User: The target is a beta/gamma crystallin 'Greek key' domain-containing protein from Physalacriaceae.

Target sequence: MYFSTKSVAAFILSTLAFAYAAPAGVYFCVDPSFQGSCAYVTAEAGTCISFAAGDSWNKAISSILPDVSTVCTFYSAVNCTGTTFQVTKEYATLVGTGFNEQASSFACS

Starting minibinder: QKNIFKVRKIKGNEKFGIERIVRFEFEKGYLIIAPQAKDKEFKVLVSNNYKLENLKKNWKEIKKVLKEEEGFSEEDLKEVYELALEKIKLLQ

Structure prediction before any mutation:
Amino acid sequence: MYFSTKSVAAFILSTLAFAYAAPAGVYFCVDPSFQGSCAYVTAEAGTCISFAAGDSWNKAISSILPDVSTVCTFYSAVNCTGTTFQVTKEYATLVGTGFNEQASSFACS
Amino acid sequence: QKNIFKVRKIKGNEKFGIERIVRFEFEKGYLIIAPQAKDKEFKVLVSNNYKLENLKKNWKEIKKVLKEEEGFSEEDLKEVYELALEKIKLLQ
Repeated sequence: MYFSTKSVAAFILSTLAFAYAAPAGVYFCVDPSFQGSCAYVTAEAGTCISFAAGDSWNKAISSILPDVSTVCTFYSAVNCTGTTFQVTKEYATLVGTGFNEQASSFACS
Repeated sequence: QKNIFKVRKIKGNEKFGIERIVRFEFEKGYLIIAPQAKDKEFKVLVSNNYKLENLKKNWKEIKKVLKEEEGFSEEDLKEVYELALEKIKLLQ
């Protein structure tokens, strides 16, 4: 039996949700064309998500699909520092952009 | 039975709050459904080339996979469809 927090949250948040910015989400994969290992991350807008040096995601991303109307900035170093690549749309490959397998952190909005 | 899409089931990541990812791959485009690891909520993403006619044409088979293999309720299936429509509409 599943209790859907969406049903409860929708009722309660229908009056409060207009004051709450929706979380930003992005889908990304290790290989081009969304192959290999993939992940989907959601966080409050502006939250920096970092991949530590030992994380299998560090310097590994080759394809990116942000959620509709979401903009993500990917960074070459942790804590959203270093050089940047802004993603406003689907990138089936990062080859040729200068950012293929270069991201160590990102933040979306 | 002729498959007009491929289904890829991708392990979630508890660090990111995602239980699992179900990706429907069409000739061009993707429909991605990601249940959260806690509580039964999910997100829907669509690729840029995914169109309304693709959703309508394939919905019967998409529902079958989600219901039989992923345990979605009829209420969840209705919501997935509505969310997918919304995302397609925002993309045009």

Model: All structures and effects on binding discussed here are computed predictions, not measurements.

User: Binder N13 grazes the target's W57. R23 hydrogen-bonds to and packs against target Y27 and F34, while Y30 touches target F34 and bonds to the S33 backbone. Is N13D+R23Q+Y30R predicted to strengthen or weaken binding?

Model: It is predicted to strengthen it greatly, and becomes the best design so far. Q23 keeps the hydrogen bonds, and D13 still grazes W57. R30 lies against the target's F34 and L65 and forms a salt bridge with E90. That charge pairing may help, but the mutations share the credit.

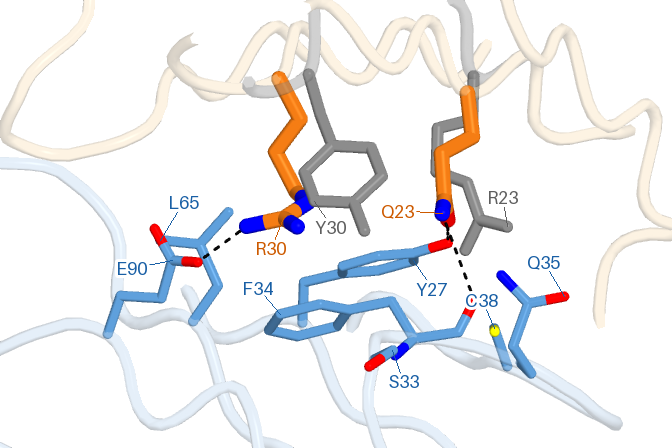
R23Q and Y30R near target Y27, F34, L65 and E90, with old side chains gray, new ones orange and target residues blue. Each close-up shows one of several predicted models, with close polar atoms joined by dashes; the discussion ignores those that don't recur across predictions.

User: Binder R8 now bonds to the target backbone at F34 and G36, I10 touches target C38, and L45 touches target Y40 and D67. How does R8S+I10F+L45Y stack up against the best design so far?

Model: Far behind it in predicted binding. S8 bonds to target Q35 instead, F10 spreads onto Q35 and G36, and Y45 reaches L65 and P66. The larger rings touch more of the target but may disturb the fit, as binder S47 loses its bond to target E90.

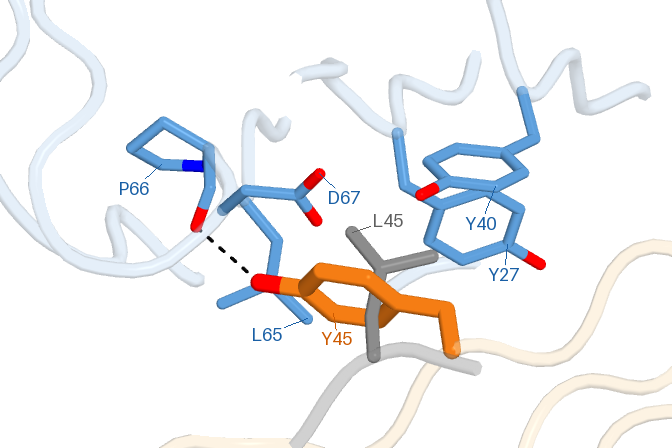
L45Y beside target Y40, L65, P66 and D67.

User: Binder I21 rests on the target's Y27 and A39. Is I21V predicted to be the better binder?

Model: No, it is predicted to be worse. Valine keeps Y27 but loses A39, so isoleucine's extra carbon probably helps fill this hydrophobic spot.

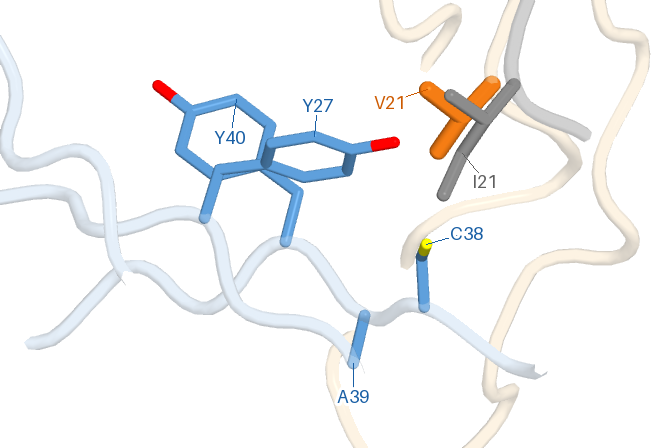
I21V beside target Y27 and A39.

User: Binder R8 holds the target backbone, R30 pairs with target E90, and K43 lies on target Y40. Where does R8L+R30M+K43M land relative to the best design so far?

Model: On par in the predictions, so it is not kept. L8 only brushes target Q35, M30 keeps F34 without the salt bridge, and M43 stays on Y40. New hydrogen bonds from binder E25 to target Q35 and binder N48 to target E90 may compensate. Neither arginine seems indispensable in this combination.

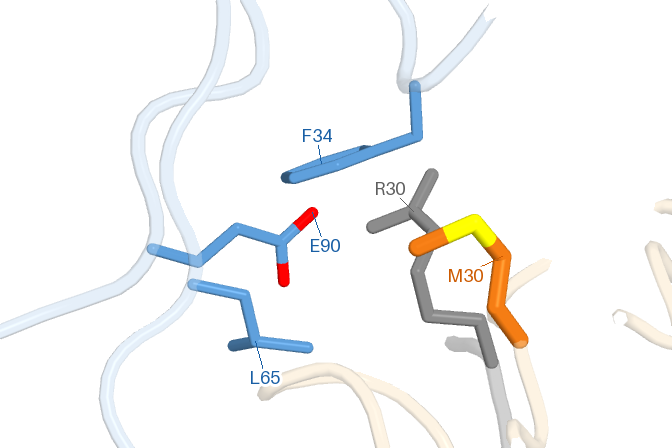
R30M near target F34, L65 and E90.

User: Binder I32 sits against the target's Y27. Suppose we introduce I32T: what happens to binding?

Model: Predicted binding drops sharply, and no reliable bound arrangement emerges. Threonine is also branched, but smaller and polar, which suggests that Y27 needs a well-fitting hydrophobic partner here.

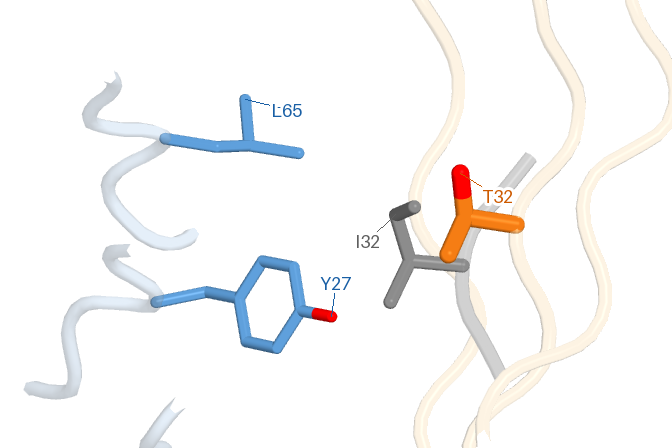
I32T near target Y27 and L65.

User: Binder R8 and Q23 both bond to the target's F34 backbone, Q23 also bonds to Y27, and R30 pairs with E90. If we make R8L+Q23S+R30I, do we lose affinity?

Model: Yes, predicted affinity falls steeply, and the binder's placement becomes uncertain. R8L was tolerated in another combination, so suspicion falls on the short serine, which may not reach glutamine's partners, or on the branched isoleucine.

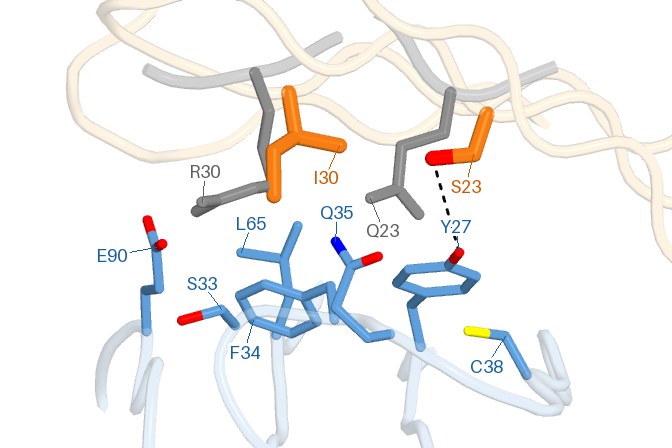
R30I and Q23S near target Y27, F34 and E90.

User: Binder K15, in a loop, forms a salt bridge with the target's D55. Is K15E predicted to strengthen or weaken binding?

Model: It is predicted to weaken it greatly. E15 has no lasting contact with the target. Reversing the charge removes the bridge and probably adds repulsion from D55.

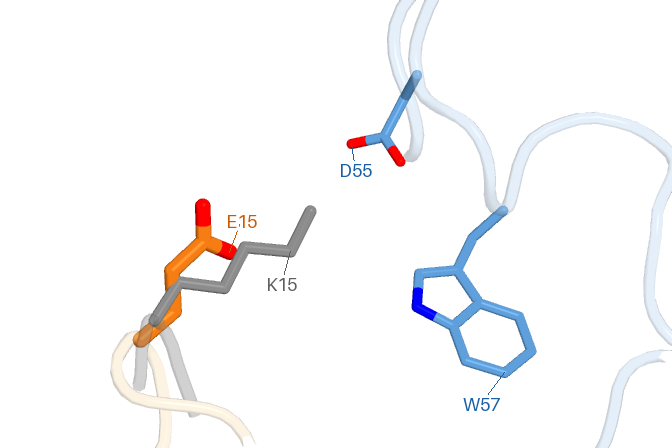
K15E near target D55 and W57.

User: Binder S47 hydrogen-bonds to the target's E90. How does S47I compare with the best design so far?

Model: It falls behind in predicted binding. I47 presses against the target's L65 and E90 but cannot make serine's hydrogen bond. A bulky nonpolar group probably suits that carboxylate poorly, and binder I18 also slips off target Y40.

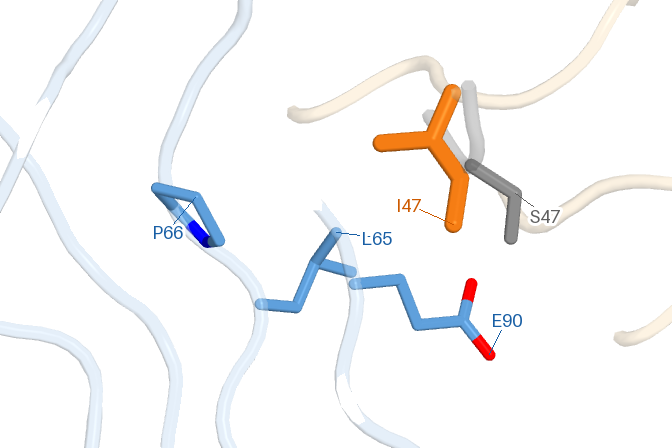
S47I beside target L65 and E90.

User: Binder Q23 bonds to target Y27 and the F34 backbone, K43 touches target Y40, and L91 touches target V68. Is Q23E+K43R+L91K predicted to bind better?

Model: No, it is predicted to bind worse. R43 gains a salt bridge with target D67 and a bond to the P23 backbone. However, E23 loses the F34 bond, perhaps because it lacks glutamine's hydrogen donor, and K91 leaves V68. Those losses may outweigh the gains.

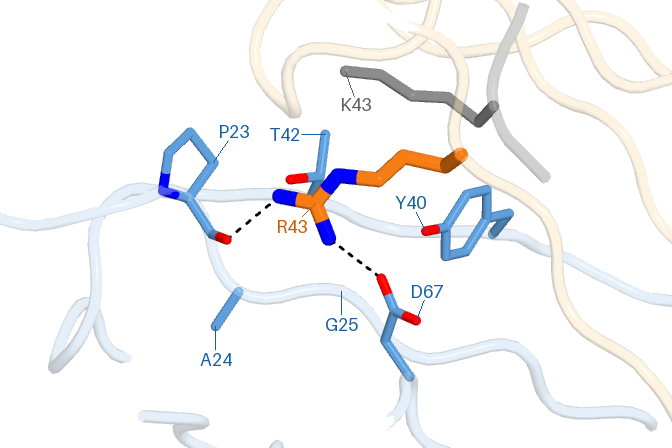
K43R among target P23, Y40 and D67.

User: Binder R8 lies along the target's Q35 while bonding to the F34 and G36 backbone. Where does R8K land?

Model: Below the best design so far in predicted binding. K8 keeps the backbone bonds but loses the packing on Q35, and binder Q23 loses its bond to target F34. Lysine may unsettle this local network, though the contacts don't explain why leucine was tolerated in combination.

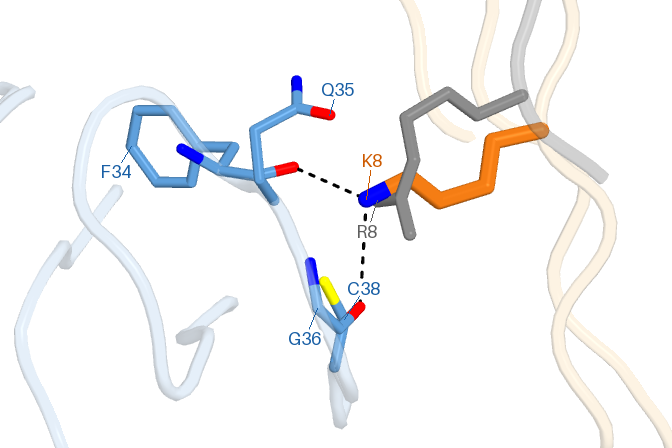
R8K beside target F34, Q35 and G36.

User: Binder R8 contacts the target's F34 to G36 loop, D13 grazes target W57, and I32 touches target Y27. What happens to binding with R8Y+D13I+I32L?

Model: It is predicted to decrease heavily, with no dependable picture of the complex. A bulky ring, a lost charge and different branching arrive together, so none can be singled out.

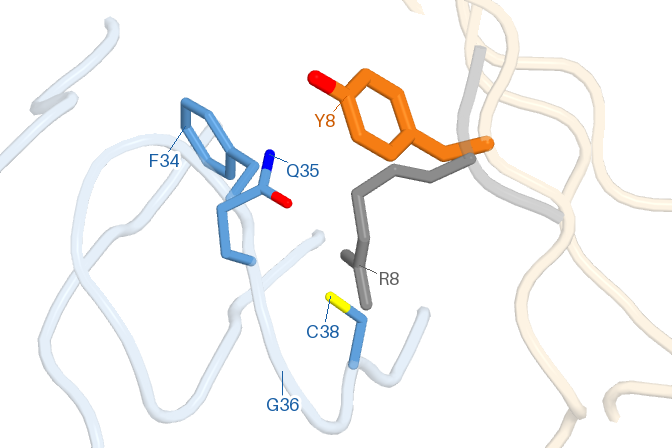
R8Y near target F34, Q35 and G36.

User: The binder's Q36, in a loop, makes no consistent contact with the target. If we make Q36E, do we lose affinity?

Model: No, we are predicted to gain it, and this becomes the best design so far. E36 doesn't engage the target either, though binder A34 now meets target Y40. The effect may be indirect, and the contacts don't settle its cause.

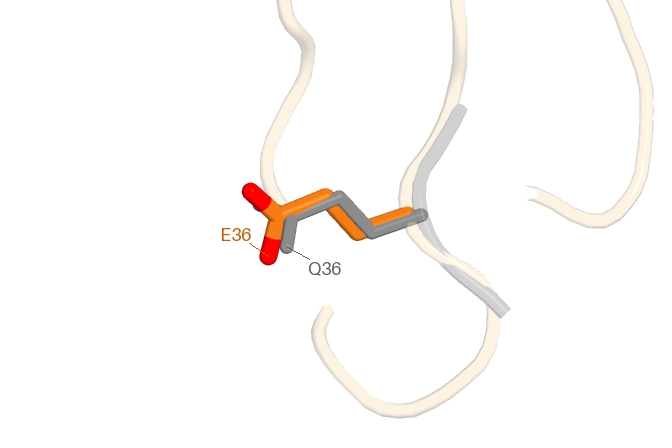
Q36E, with no target residue close enough to draw.

User: Binder R30 touches target F34 and L65 and pairs with E90, S47 now only brushes L65 and E90, and L91 rests on target V68. Is R30K+S47P+L91F predicted to strengthen or weaken binding?

Model: It is predicted to weaken it severely, leaving no trustworthy binding position. Proline could distort the loop, phenylalanine could crowd V68, or lysine could fit less well than arginine.

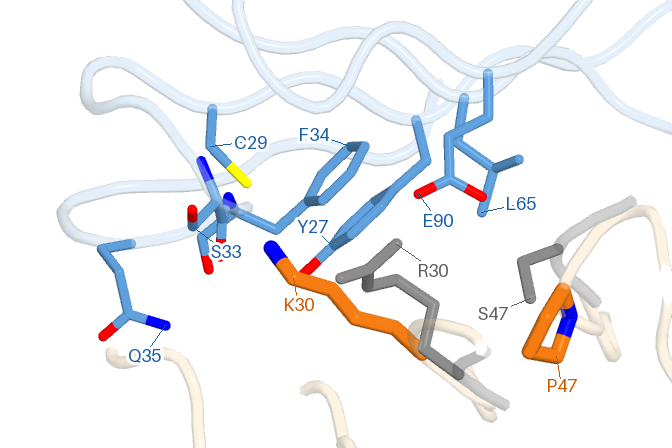
R30K and S47P near target F34, L65 and E90, with the variant laid onto the earlier design's pose.

User: Binder K43 lies on the target's Y40. How does K43F stack up against the best design so far?

Model: Roughly level in the predictions, so lysine stays. F43 keeps Y40 and adds the target's F3 and T42, while binder A34 loses Y40. This position seems to need only some nonpolar surface, which lysine's stem already supplies.

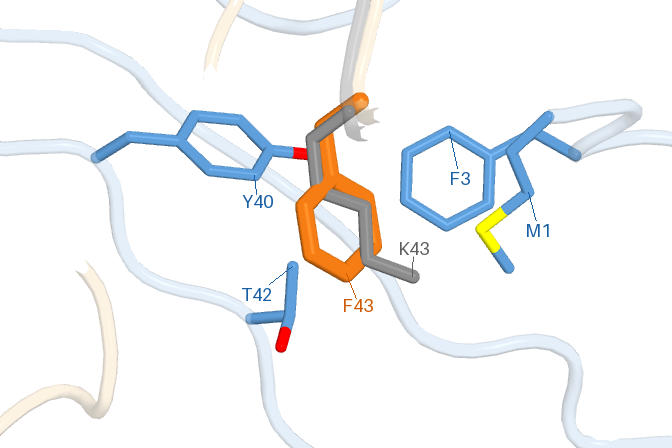
K43F among target F3, Y40 and T42.

User: Binder D13 now hydrogen-bonds to the target's W57. Is D13I the better binder in the predictions?

Model: No, it is predicted to be much worse. I13 packs against the target's A39 and W57, but the hydrogen bond goes, and binder F16 loses A39. A small polar residue probably suits this loop better. This mutation could also account for the drop with R8Y+D13I+I32L.

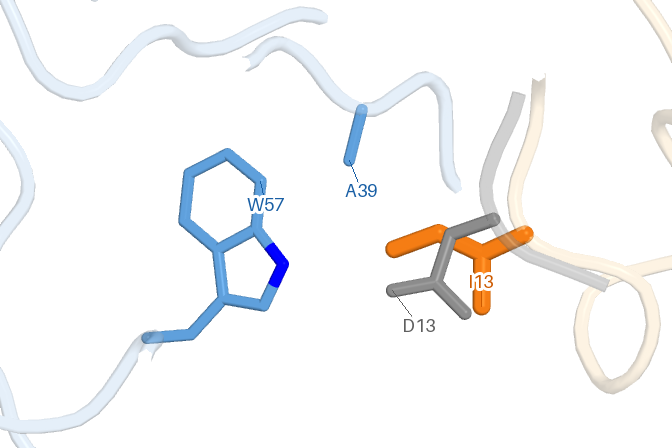
D13I beside target A39 and W57.

User: Binder E25 only skims the target's S33 and F34. Where does E25A land relative to the best design so far?

Model: Its predicted binding is lower. A25 has no steady contact, and binder R30 loses target L65. Glutamate may help position the nearby arginine, which would make it more useful than its light contact suggests.

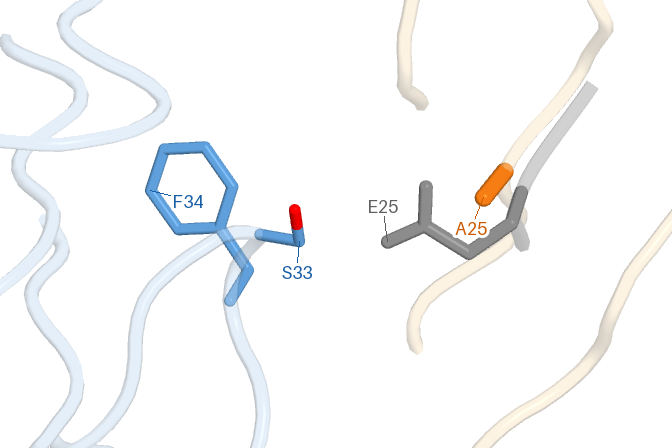
E25A near target S33 and F34.

User: Binder F5, on the first strand, has no regular contact with the target. What happens to binding if we introduce F5K?

Model: Predicted binding increases, making this the best design so far. K5 stays clear of the target too, but binder K6 and E25 now hydrogen-bond to target Q35. A small shift of the strands may be responsible.

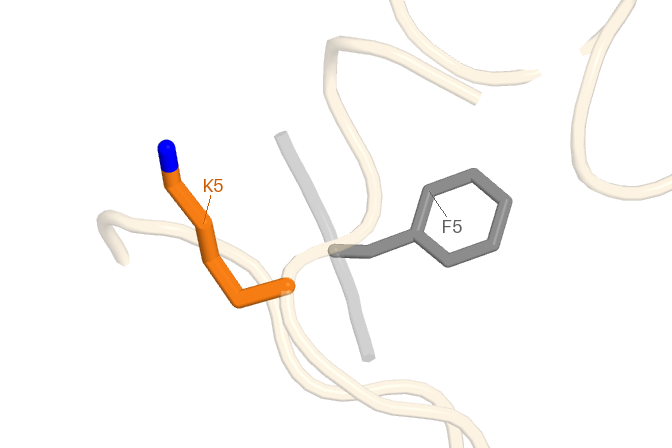
F5K, with the old binder laid onto the new pose and no target residue close enough to draw.

User: Binder K6 bonds to target Q35, I21 touches target Y27 and A39, and Q23 bonds to Y27 and the F34 backbone. If we make K6L+I21L+Q23M, do we lose affinity?

Model: Yes, the predicted loss is large, and the binder cannot be placed with confidence. L6 and M23 cannot reproduce those hydrogen bonds, and L21 changes the shape facing Y27. Any of these could contribute.

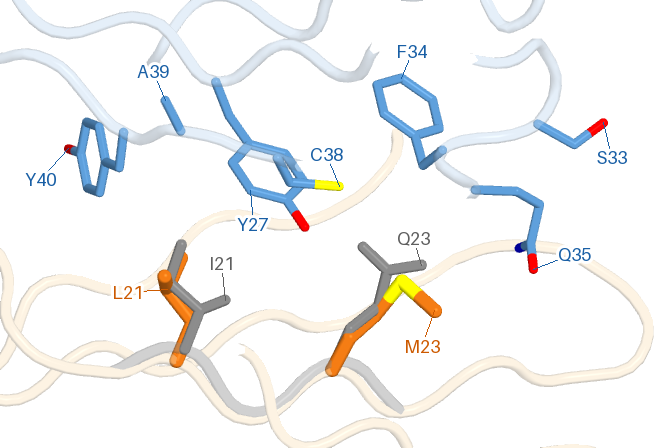
I21L and Q23M near target Y27, F34 and A39, with the variant laid onto the earlier design's pose.

User: Binder D39 and L55 make no steady target contact, and K43 lies on target Y40. Is D39N+K43F+L55F predicted to strengthen or weaken binding?

Model: Neither; predicted binding stays about the same, and the variant is not kept. N39 and F55 remain off the interface, while F43 touches the target's Y40 and T42. This fits the earlier tolerance of K43F alone.

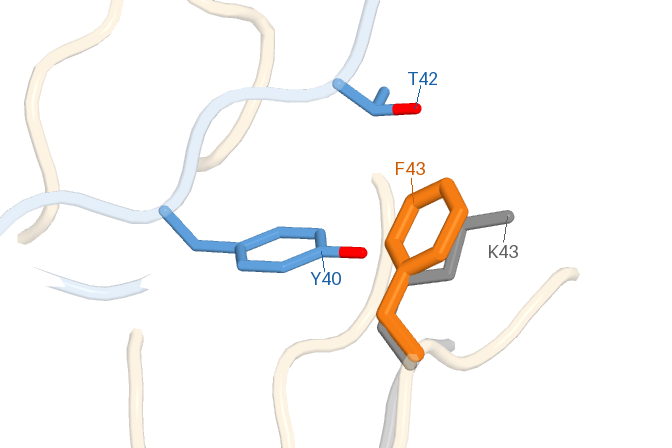
K43F beside target Y40 and T42.

User: Which design is best overall, and what does this target want?

Model: The best carries F5K+N13D+R23Q+Y30R+Q36E. It is predicted to bind far better than the start, with a confidently modelled interface.

Final sequence: QKNIKKVRKIKGDEKFGIERIVQFEFEKGRLIIAPEAKDKEFKVLVSNNYKLENLKKNWKEIKKVLKEEEGFSEEDLKEVYELALEKIKLLQ

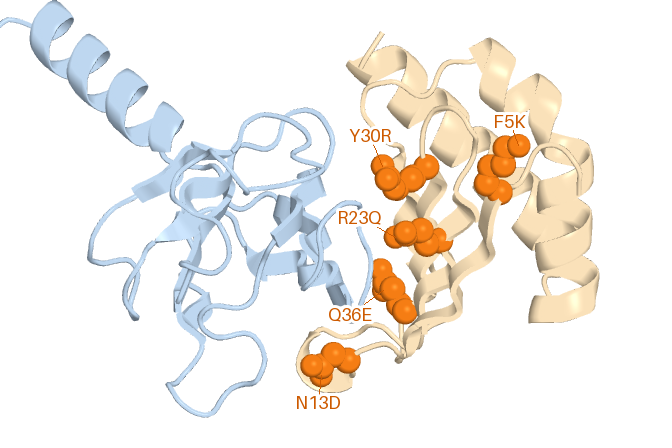
The final complex, with the target pale blue, the binder pale orange and side chains that differ from the start as orange spheres.

The predictions favor a snug hydrophobic center. Binder I21 and I32 meet target Y27, and isoleucine is preferred at both. Binder I10, F16, I18 and L45 cover the target's C38 to V41 strand, while L90 and L91 rest on target V68, although these were not tested individually. Binder position 43, on target Y40, accepts lysine or phenylalanine.

Around that center, the predictions favor matched polar side chains: binder K15 opposite target D55, D13 near target W57, a small polar S47 near target E90, and K6, R8, Q23 and E25 along the target's F34 to G36 loop. Binder R30 and K87 pair with target E90 and D67, though R30 was replaceable in one combination. Away from the interface, K5 and E36 are favored for less certain reasons.

The predictions argue against shrinking the side chains on target Y27, placing an acid opposite target D55, or putting bulky hydrophobic residues at binder positions 13 and 47 simply to add contact.